The target is the ABC transporter arginine-binding protein from Pasteurellaceae.

Target sequence: MHKKTITFAMEPSYAPFETTNEKGEVIGFDVDIAKALCEELKATCEFKTQSFDSLIAGLKFKNFDAIISGMDITEARQKQVAFTNAYLENSVSYVAMKGKFTPETAKNVGVQNGTTFQQYLSKNAKQYNLKPYASLQSAVLDLKNGRVDMVFGDTPVLAEWLKTEKELDFVVKK

Starting binder sequence: MPRLTREQARRLAELRRRLSRSRFSRRYGSRSEFVRFFGVVLDLDDLLDDGLEVVPVRERVRVDGREVEYTRQELVRA

Modelled complex:
């Protein structure tokens, strides 16, 4: 028999993929995907929220049924969990305070912990001091405070931040 | 509440859901040196029985005129 309810977990500080509305309900692209999947499986969707770093452990402890949280398919993660086929191909970008740094002048770069951004920059940009953050929000706060020179992250998520963070802008390698 | 059935977990793992790639991805993808592939994450225990295994499969996709690869998983009968 089929399951009546499927519980998805996510970190809800990742607009446009997942965020919360004023009522505390999760919304966003990943929520829309999860709801469509539940409809196809003839199940009700429920959602749990927790930090990104704790999602895989929570899945393994059976605290919920699945994760949808902008999580990158990687070989390292595939040793511990399974992934569906990809539902999105997504780009990454640098942001900095306007007029302050470029990828060529920066030294301290914020990245979200446990992400392939961190691995990518560690291999391909050894000139950077990588500063890990539990969330992108924390990294953007330190960018604004000058504790990092750039943040490297998912382009749509950074674009959402730039809508209200007028002092930030994308920066590109020459 | 009951956990996913193994059938539901396998159907979820094999479902391909393509929503229109938004202009967010397309707008910035041509300057991106790195592409991420998002998937839904499942517990391996929910997928496997005797006679089944999860194998890596390299998949090639075009992103902004470039071919990029990622490794996905596929259920196969051993």
């Amino acid at each position: 028999m089929h399951k009546k309810t499927i519980t998805f977990a996510m970190e809800p500080s990742y607009a446009p993929f997942e965020t919360t509305n004023e009522k505390g309900e999760v919304i966003g692209f990943d929520v829309d995907i999860a709801k469509a999947l539940c409809e196809e499986l003839k199940a009700t969707c429920e959602f749990k929220t927790q930090s990104f770093d704790s999602l895989i452990a929570g899945l393994k402890f059976k605290n919920f049924d699945a994760i949808i949280s902008g999580m990158d398919i990687t070989e390292a993660r595939q040793k511990q969990v399974a992934f569906t086929n990809a539902y999105l191909e997504n780009s990454v970008s640098y942001v900095a305070m306007k007029g302050k740094f470029t990828p060529e002048t920066a030294k301290n770069v914020g990245v979200q912990n446990g992400t392939t951004f961190q691995q990518y920059l560690s291999k391909n940009a050894k000139q950077y001091n990588l500063k890990p953050y539990a969330s992108l929000q924390s990294a953007v706060l330190d960018l604004k405070n000058g504790r990092v020179d750039m943040v490297f992250g998912d382009t749509p998520v950074l674009a959402e931040w730039l809508k209200t963070e007028k002092e930030l802008d994308f920066v590109v390698k020459k | 509440m009951p956990r996913l059935t193994r059938e539901q977990a396998r159907r979820l793992a094999e479902l391909r859901r393509r929503l229109s790639r938004s202009r967010f991805s397309r707008r910035y993808g041509s300057r991106s040196e790195f592409v991420r592939f998002f998937g839904v994450v499942l517990d391996l225990d929910d997928l496997l029985d005797d006679g089944l295994e999860v194998v890596p499969v390299r998949e090639r996709v075009r992103v902004d005129g470039r071919e990029v690869e990622y490794t996905r998983q596929e259920l196969v009968r051993a």

All structures and binding effects described here are computed predictions, not measurements.

Grafting R11N, A13W, F38K and V40I onto the starting binder improves its predicted grip on the target. In the first strand, K38 gives up the phenylalanine's contact with target F17 but forms salt bridges with target D72 and D154. In the first helix, W13 rests against target F83 and T84, while N11 largely withdraws from target L41. Loop residue I40 keeps the valine's contacts. Charge pairing and added packing are plausible contributors, though neither is isolated. This mutant becomes the parent sequence, on which further mutations are made.

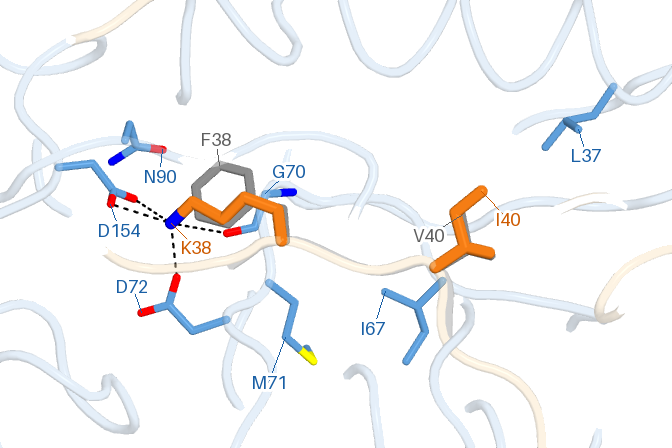
F38K and V40I near target I67, D72 and D154, with old side chains gray, new ones orange and target residues blue. Throughout, dashed lines are the polar contacts of just the one model drawn; the description keeps to bonds found in a majority of the models.

The P2D, R72K mutant is predicted to bind about as strongly as the parent sequence. D2, near the binder's N terminus, only grazes target K3 and D65. In the fourth strand, K72 stays as marginal to target Q78 and N85 as the arginine. Neither mutation is kept.

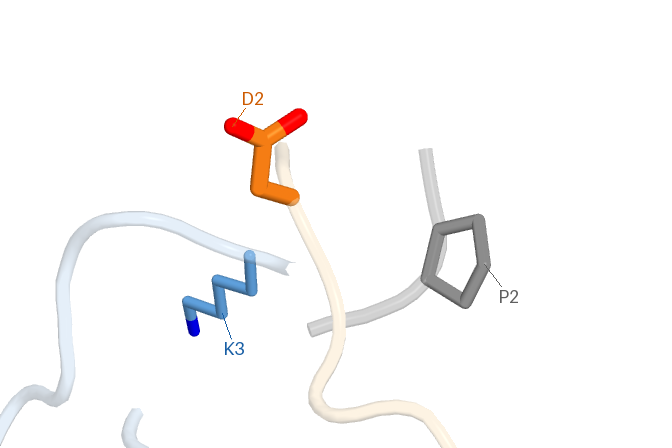
P2D beside target K3, with the old binder laid onto the new pose.

Adding R18N is expected to make binding no different. The first helix loses a salt bridge to target E40, and asparagine finds no lasting partner. That ion pair appears dispensable, but the parent sequence stands.

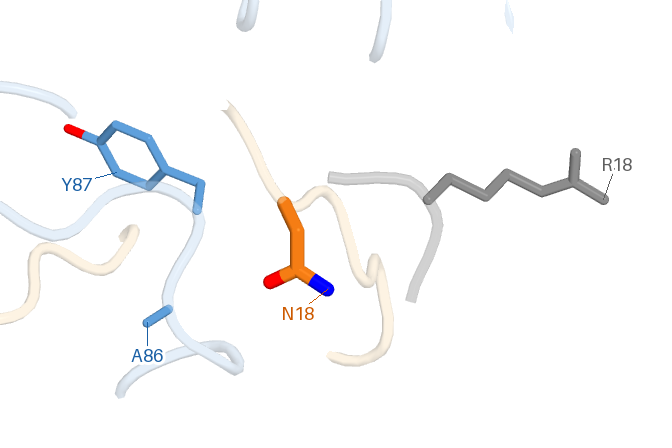
R18N with target A86 and Y87, the old binder overlaid on the new pose.

Together, R18Y, F24Y, S25T and L44F leave the binder's predicted affinity about the same. Y18 also forfeits the bridge to target E40. In the following loop, residue 24 moves from target P156 to I33 and A36, and T25 loses the serine's hydrogen bond to the target S91 backbone. F44, in the second helix, meets the same target residues as leucine, Q80 to A82. The set is dropped.

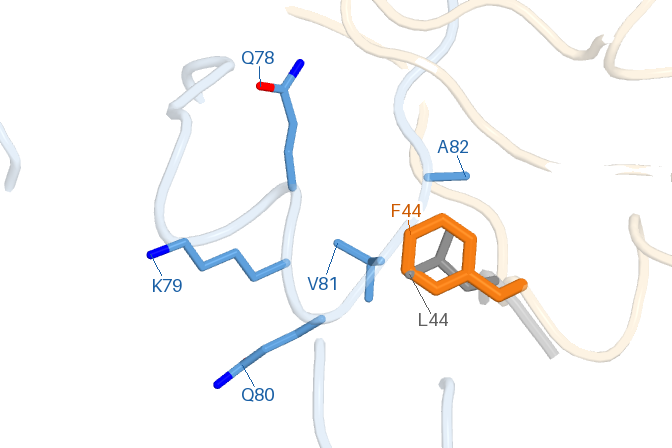
L44F alongside target Q80, V81 and A82.

Grafting F24W onto the parent sequence leaves its modelled grip unchanged. The larger ring keeps target P156 and also reaches P16, F17, F29 and L88, while its backbone bonds to target E89. The contacts do not explain why this broader nonpolar fit brings no gain. F24 stays.

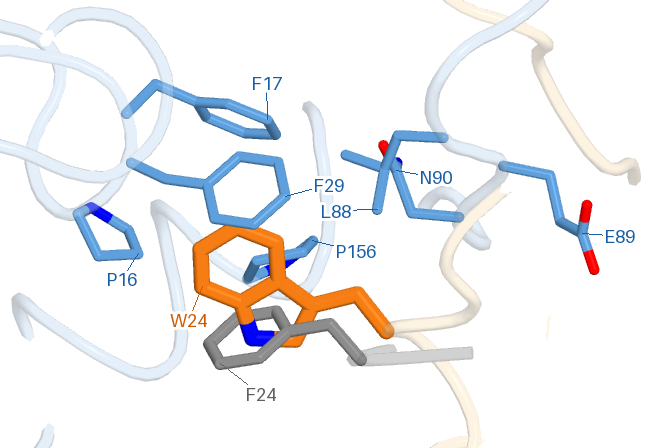
F24W among target P16, F17, F29, L88 and P156.

The R3H mutant is predicted to bind about as strongly as the parent sequence. In the N-terminal loop, arginine hydrogen-bonds to target T7 and pairs with target D65, whereas histidine only brushes D65. These polar contacts seem to contribute little, and the mutation is not retained.

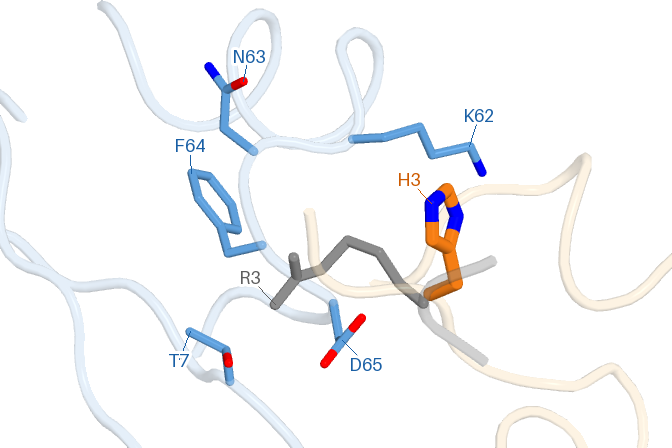
R3H near target T7, K62 and D65.

Adding R23V and I40L is expected to have no real effect on binding. Loop residue V23 still touches target E89 but cannot form the arginine's salt bridge. L40 exchanges target Y87 for F8 while keeping I68 and the backbone bonds to T84, which suggests that this site accepts several aliphatic shapes. The parent sequence is unchanged.

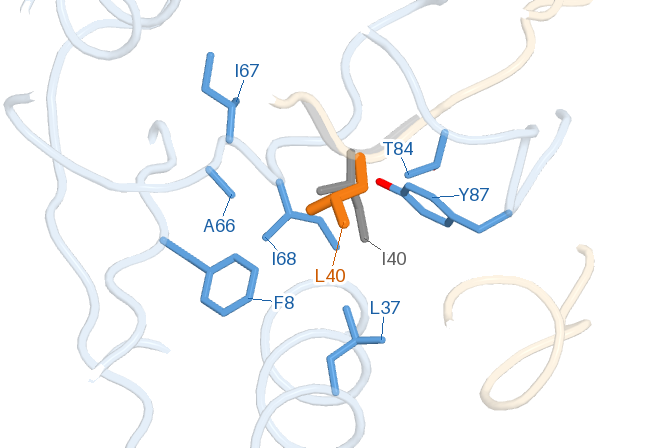
I40L among target F8, I68, T84 and Y87.

E33S, D46E, V63N and Y70E together make the binder's predicted binding far worse. The mutant cannot be placed reliably on the target, so its contacts are unknown. In the parent sequence, strand residues E33 and V63 scarcely reach the target, D46 in the second helix pairs with target K62, and Y70 in the fourth strand lies against target I73 and A86. Putting a charge on that nonpolar patch may be costly, but no single cause is established. All four are discarded.

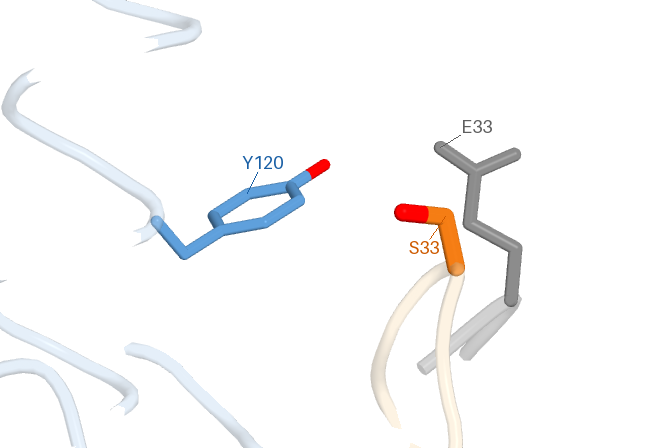
E33S near target Y120.

Grafting N11V and L15A onto the parent sequence greatly improves its predicted grip. V11 gives the first helix a nonpolar contact with target L41, which asparagine hardly reaches. A15 keeps target L37 but releases E40 and L41. Binder Q8 now meets target L41, and binder W13 gains a backbone bond to target N85. Compact nonpolar residues may let the helix settle better against the target's leucines, although the two effects cannot be separated. This mutant becomes the parent sequence.

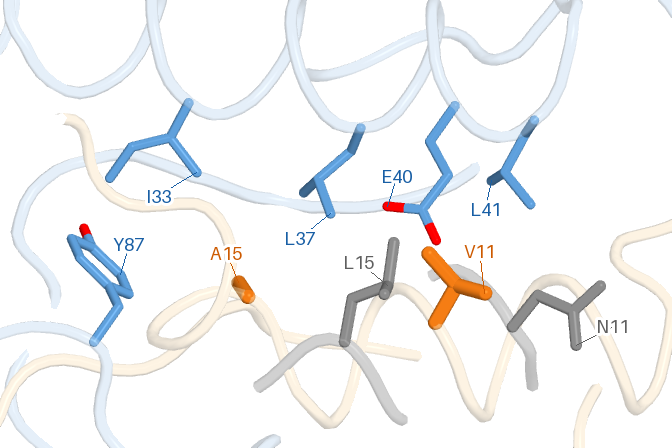
L15A and N11V facing target L37, E40 and L41, with the old binder laid onto the new pose.

The K38F, V41A mutant is predicted to bind less strongly than the parent sequence. F38 regains target F17 but loses the salt bridges to target D72 and D154. In the second strand, A41 keeps its backbone bond to target I67 but no longer reaches target L59 or M71. Either loss could be responsible, and neither mutation is kept.

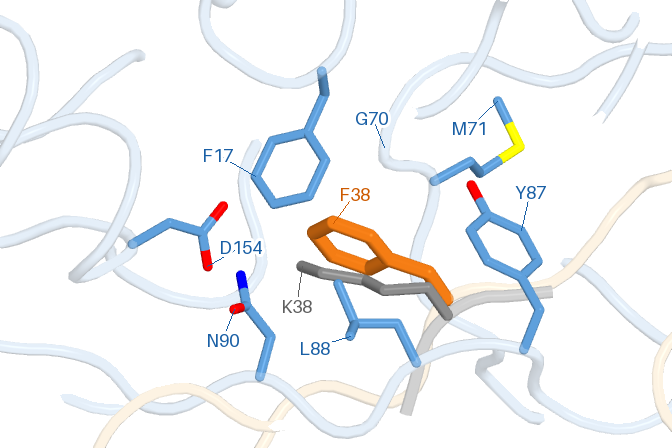
K38F among target F17, Y87, L88 and D154.

Adding R3E, L12E, R36V and L47I is expected to make binding much weaker. In the first helix, E12 leaves target L37 and brings its negative charge close to target E40. In the first strand, V36 preserves backbone pairing with target N90 but loses the salt bridge to D72. E3 has no stable partner, and I47 remains peripheral. Repulsion and the missing ion pair are likely contributors. The set is rejected.

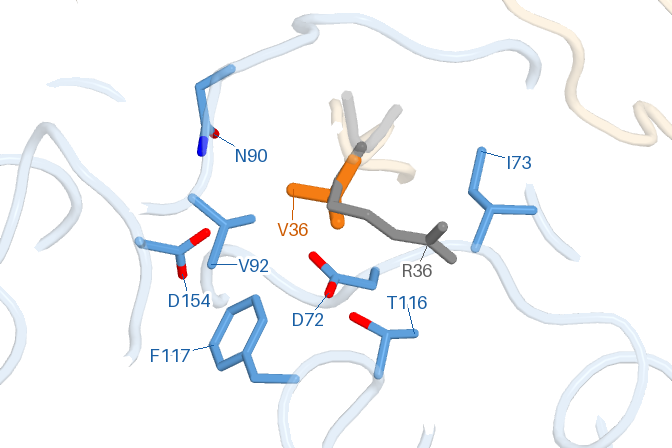
R36V near target D72, N90 and V92.

With A15L, R27H, Y28F and R36Q, the binder is expected to bind far worse. Neutral Q36 again forfeits the bridge to target D72. Loop residue F28 loses the tyrosine's backbone bond to target S91 and most of its packing around T155 and P156. L15 adds bulk without a new partner, and residue 27 stays off the target. Both replacements of binder R36 thus accompany large losses, though neither occurs alone. The parent sequence stands.

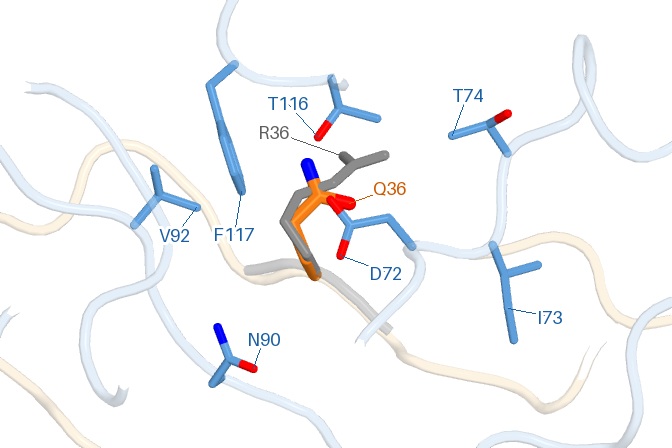
R36Q near target D72, N90 and T116.

Grafting V41A alone onto the parent sequence sharply loosens its predicted grip. Valine sits among target L59, I67, M71, V81 and F83, and alanine falls short of L59 and M71, probably leaving this hydrophobic pocket underfilled. Binder W13 and E14 also lose their bonds to target N85. Because this loss exceeds that of the K38F, V41A mutant, the earlier result is no evidence against F38. V41 stays.

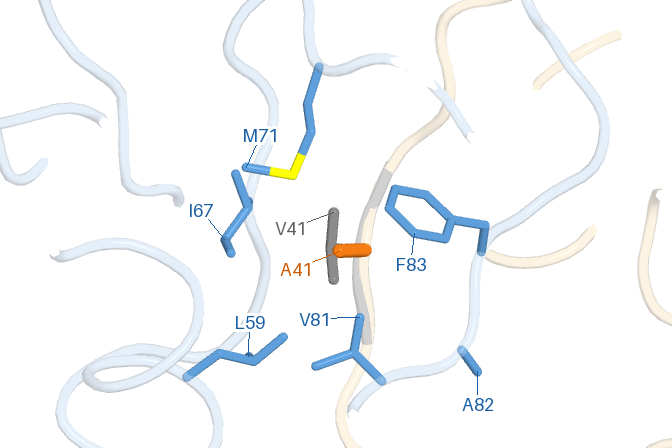
V41A within target L59, I67, M71, V81 and F83.

The S32G mutant is predicted to bind more strongly than the parent sequence. Serine, in the loop just before the first strand, has no persistent target contact, whereas the glycine backbone hydrogen-bonds to target S91. Neighboring binder E33 gains backbone pairing with target V92 and contact with Y94. Glycine's flexibility probably lets the strand pairing extend. This mutant becomes the parent sequence.

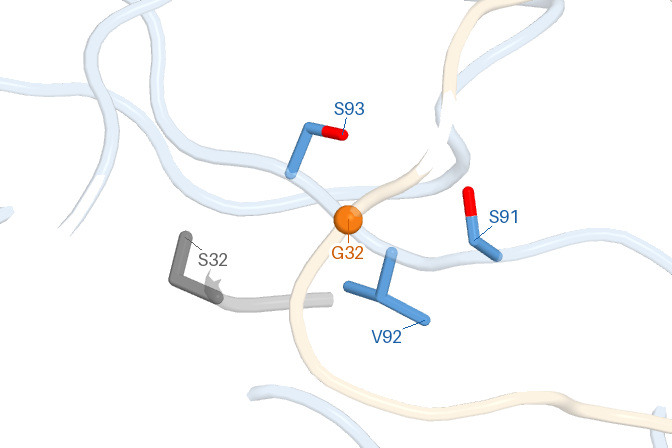
S32G beside target S91, V92 and S93, with the old binder laid onto the new pose.

Adding R16E and G29R is expected to make binding weaker. In the first helix, E16 gives up the arginine's contact with target Y87 and salt bridge to E89, and bonds to target N85 instead. Loop residue R29 takes over the pairing with E89. The substitute bridge may be less well placed, or the loop may need glycine's flexibility. Both mutations are dropped.

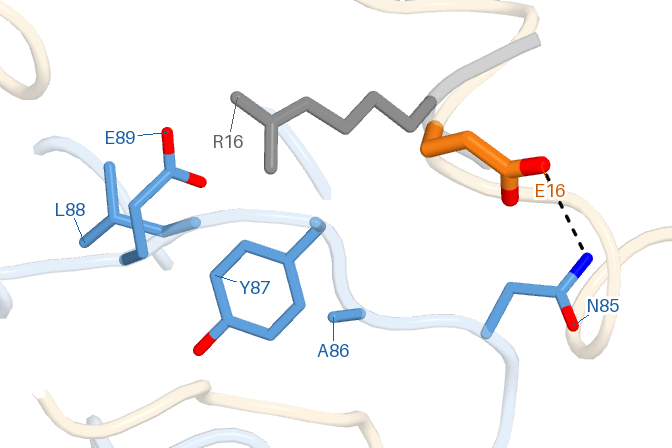
R16E near target N85, Y87 and E89.

G32Q and R58K together make predicted binding far worse. Q32 touches target S91 but lacks the glycine's backbone bond, consistent with a preference for glycine over both serine and glutamine. K58, in the third strand, also loses the arginine's salt bridge to target E75, so the cost cannot be assigned to one site. Neither is retained.

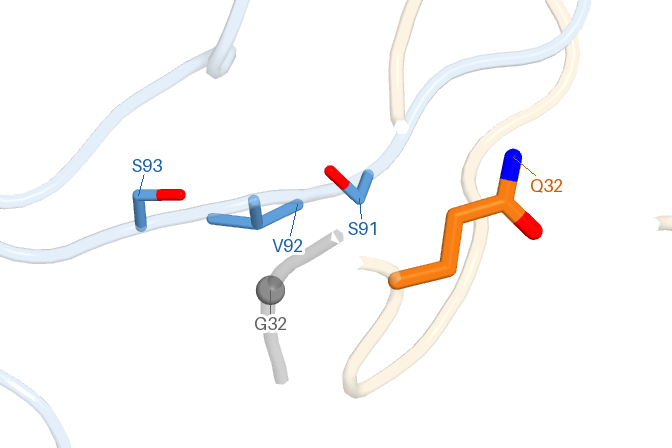
G32Q beside target S91, V92 and S93.

Grafting Y28L, E33V, V35Q and D43K onto the parent sequence greatly loosens its modelled grip. V33 keeps backbone pairing with target V92 but loses the salt bridge to K173. In the second strand, K43 replaces a bridge to target K62 with a positive charge beside target K60 and K62. L28 loses target P16, and Q35 shifts from target E89 to S91. Poorer charge matching is a plausible cause, and the set is discarded.

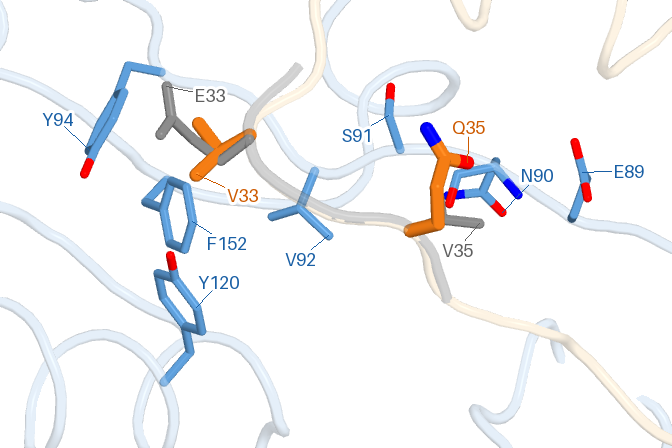
E33V and V35Q near target E89, S91, V92 and Y94.

The best design overall is the S32G mutant, which carries R11V, A13W, L15A, S32G, F38K and V40I relative to the start. It is predicted to bind far better than the starting binder, with a confidently modelled interface.

Final binder sequence: MPRLTREQARVLWEARRRLSRSRFSRRYGSRGEFVRFKGIVLDLDDLLDDGLEVVPVRERVRVDGREVEYTRQELVRA

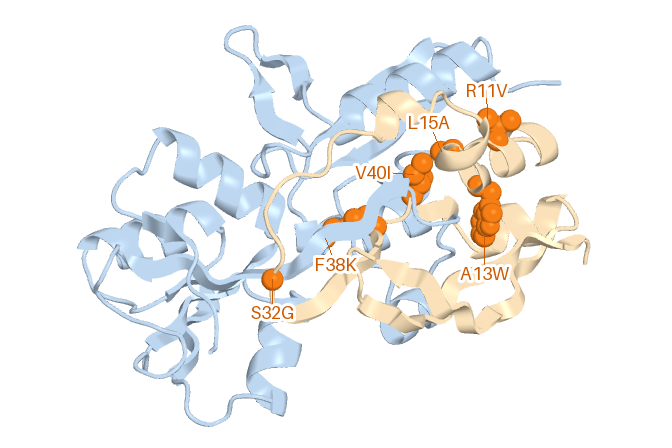
The final complex, with the target pale blue, the binder pale orange and side chains that differ from the start as orange spheres.

The predictions favor a binder whose residues 32 to 42 pair through their backbone with target I67, G70 to I73 and A82 to V92. The clearest preferences, each shown by a single mutation, are glycine at binder position 32 and valine over alanine at 41, in the pocket lined by target L59, I67, V81 and F83.

Combined mutations suggest compact nonpolar residues at binder positions 11 and 15 and leucine at 12, facing target L37 and L41, with an aliphatic residue at 40 and aromatics at 13, 28 and 70. They also support positive charge at binder positions 16, 36 and 58, opposite target E89, D72 and E75, and negative charge at 33 and 43, opposite target K173 and K62. Binder K38 suits target D72 and D154, but its advantage over phenylalanine is unproven.

The predictions argue against shrinking binder V41, adding a side chain at G32 and, less firmly, neutralizing R36 or placing like charges beside target E40 or K62. Extra bulk at binder positions 24 and 44 brings no predicted gain, and the polar contacts at 3, 18 and 23 appear dispensable.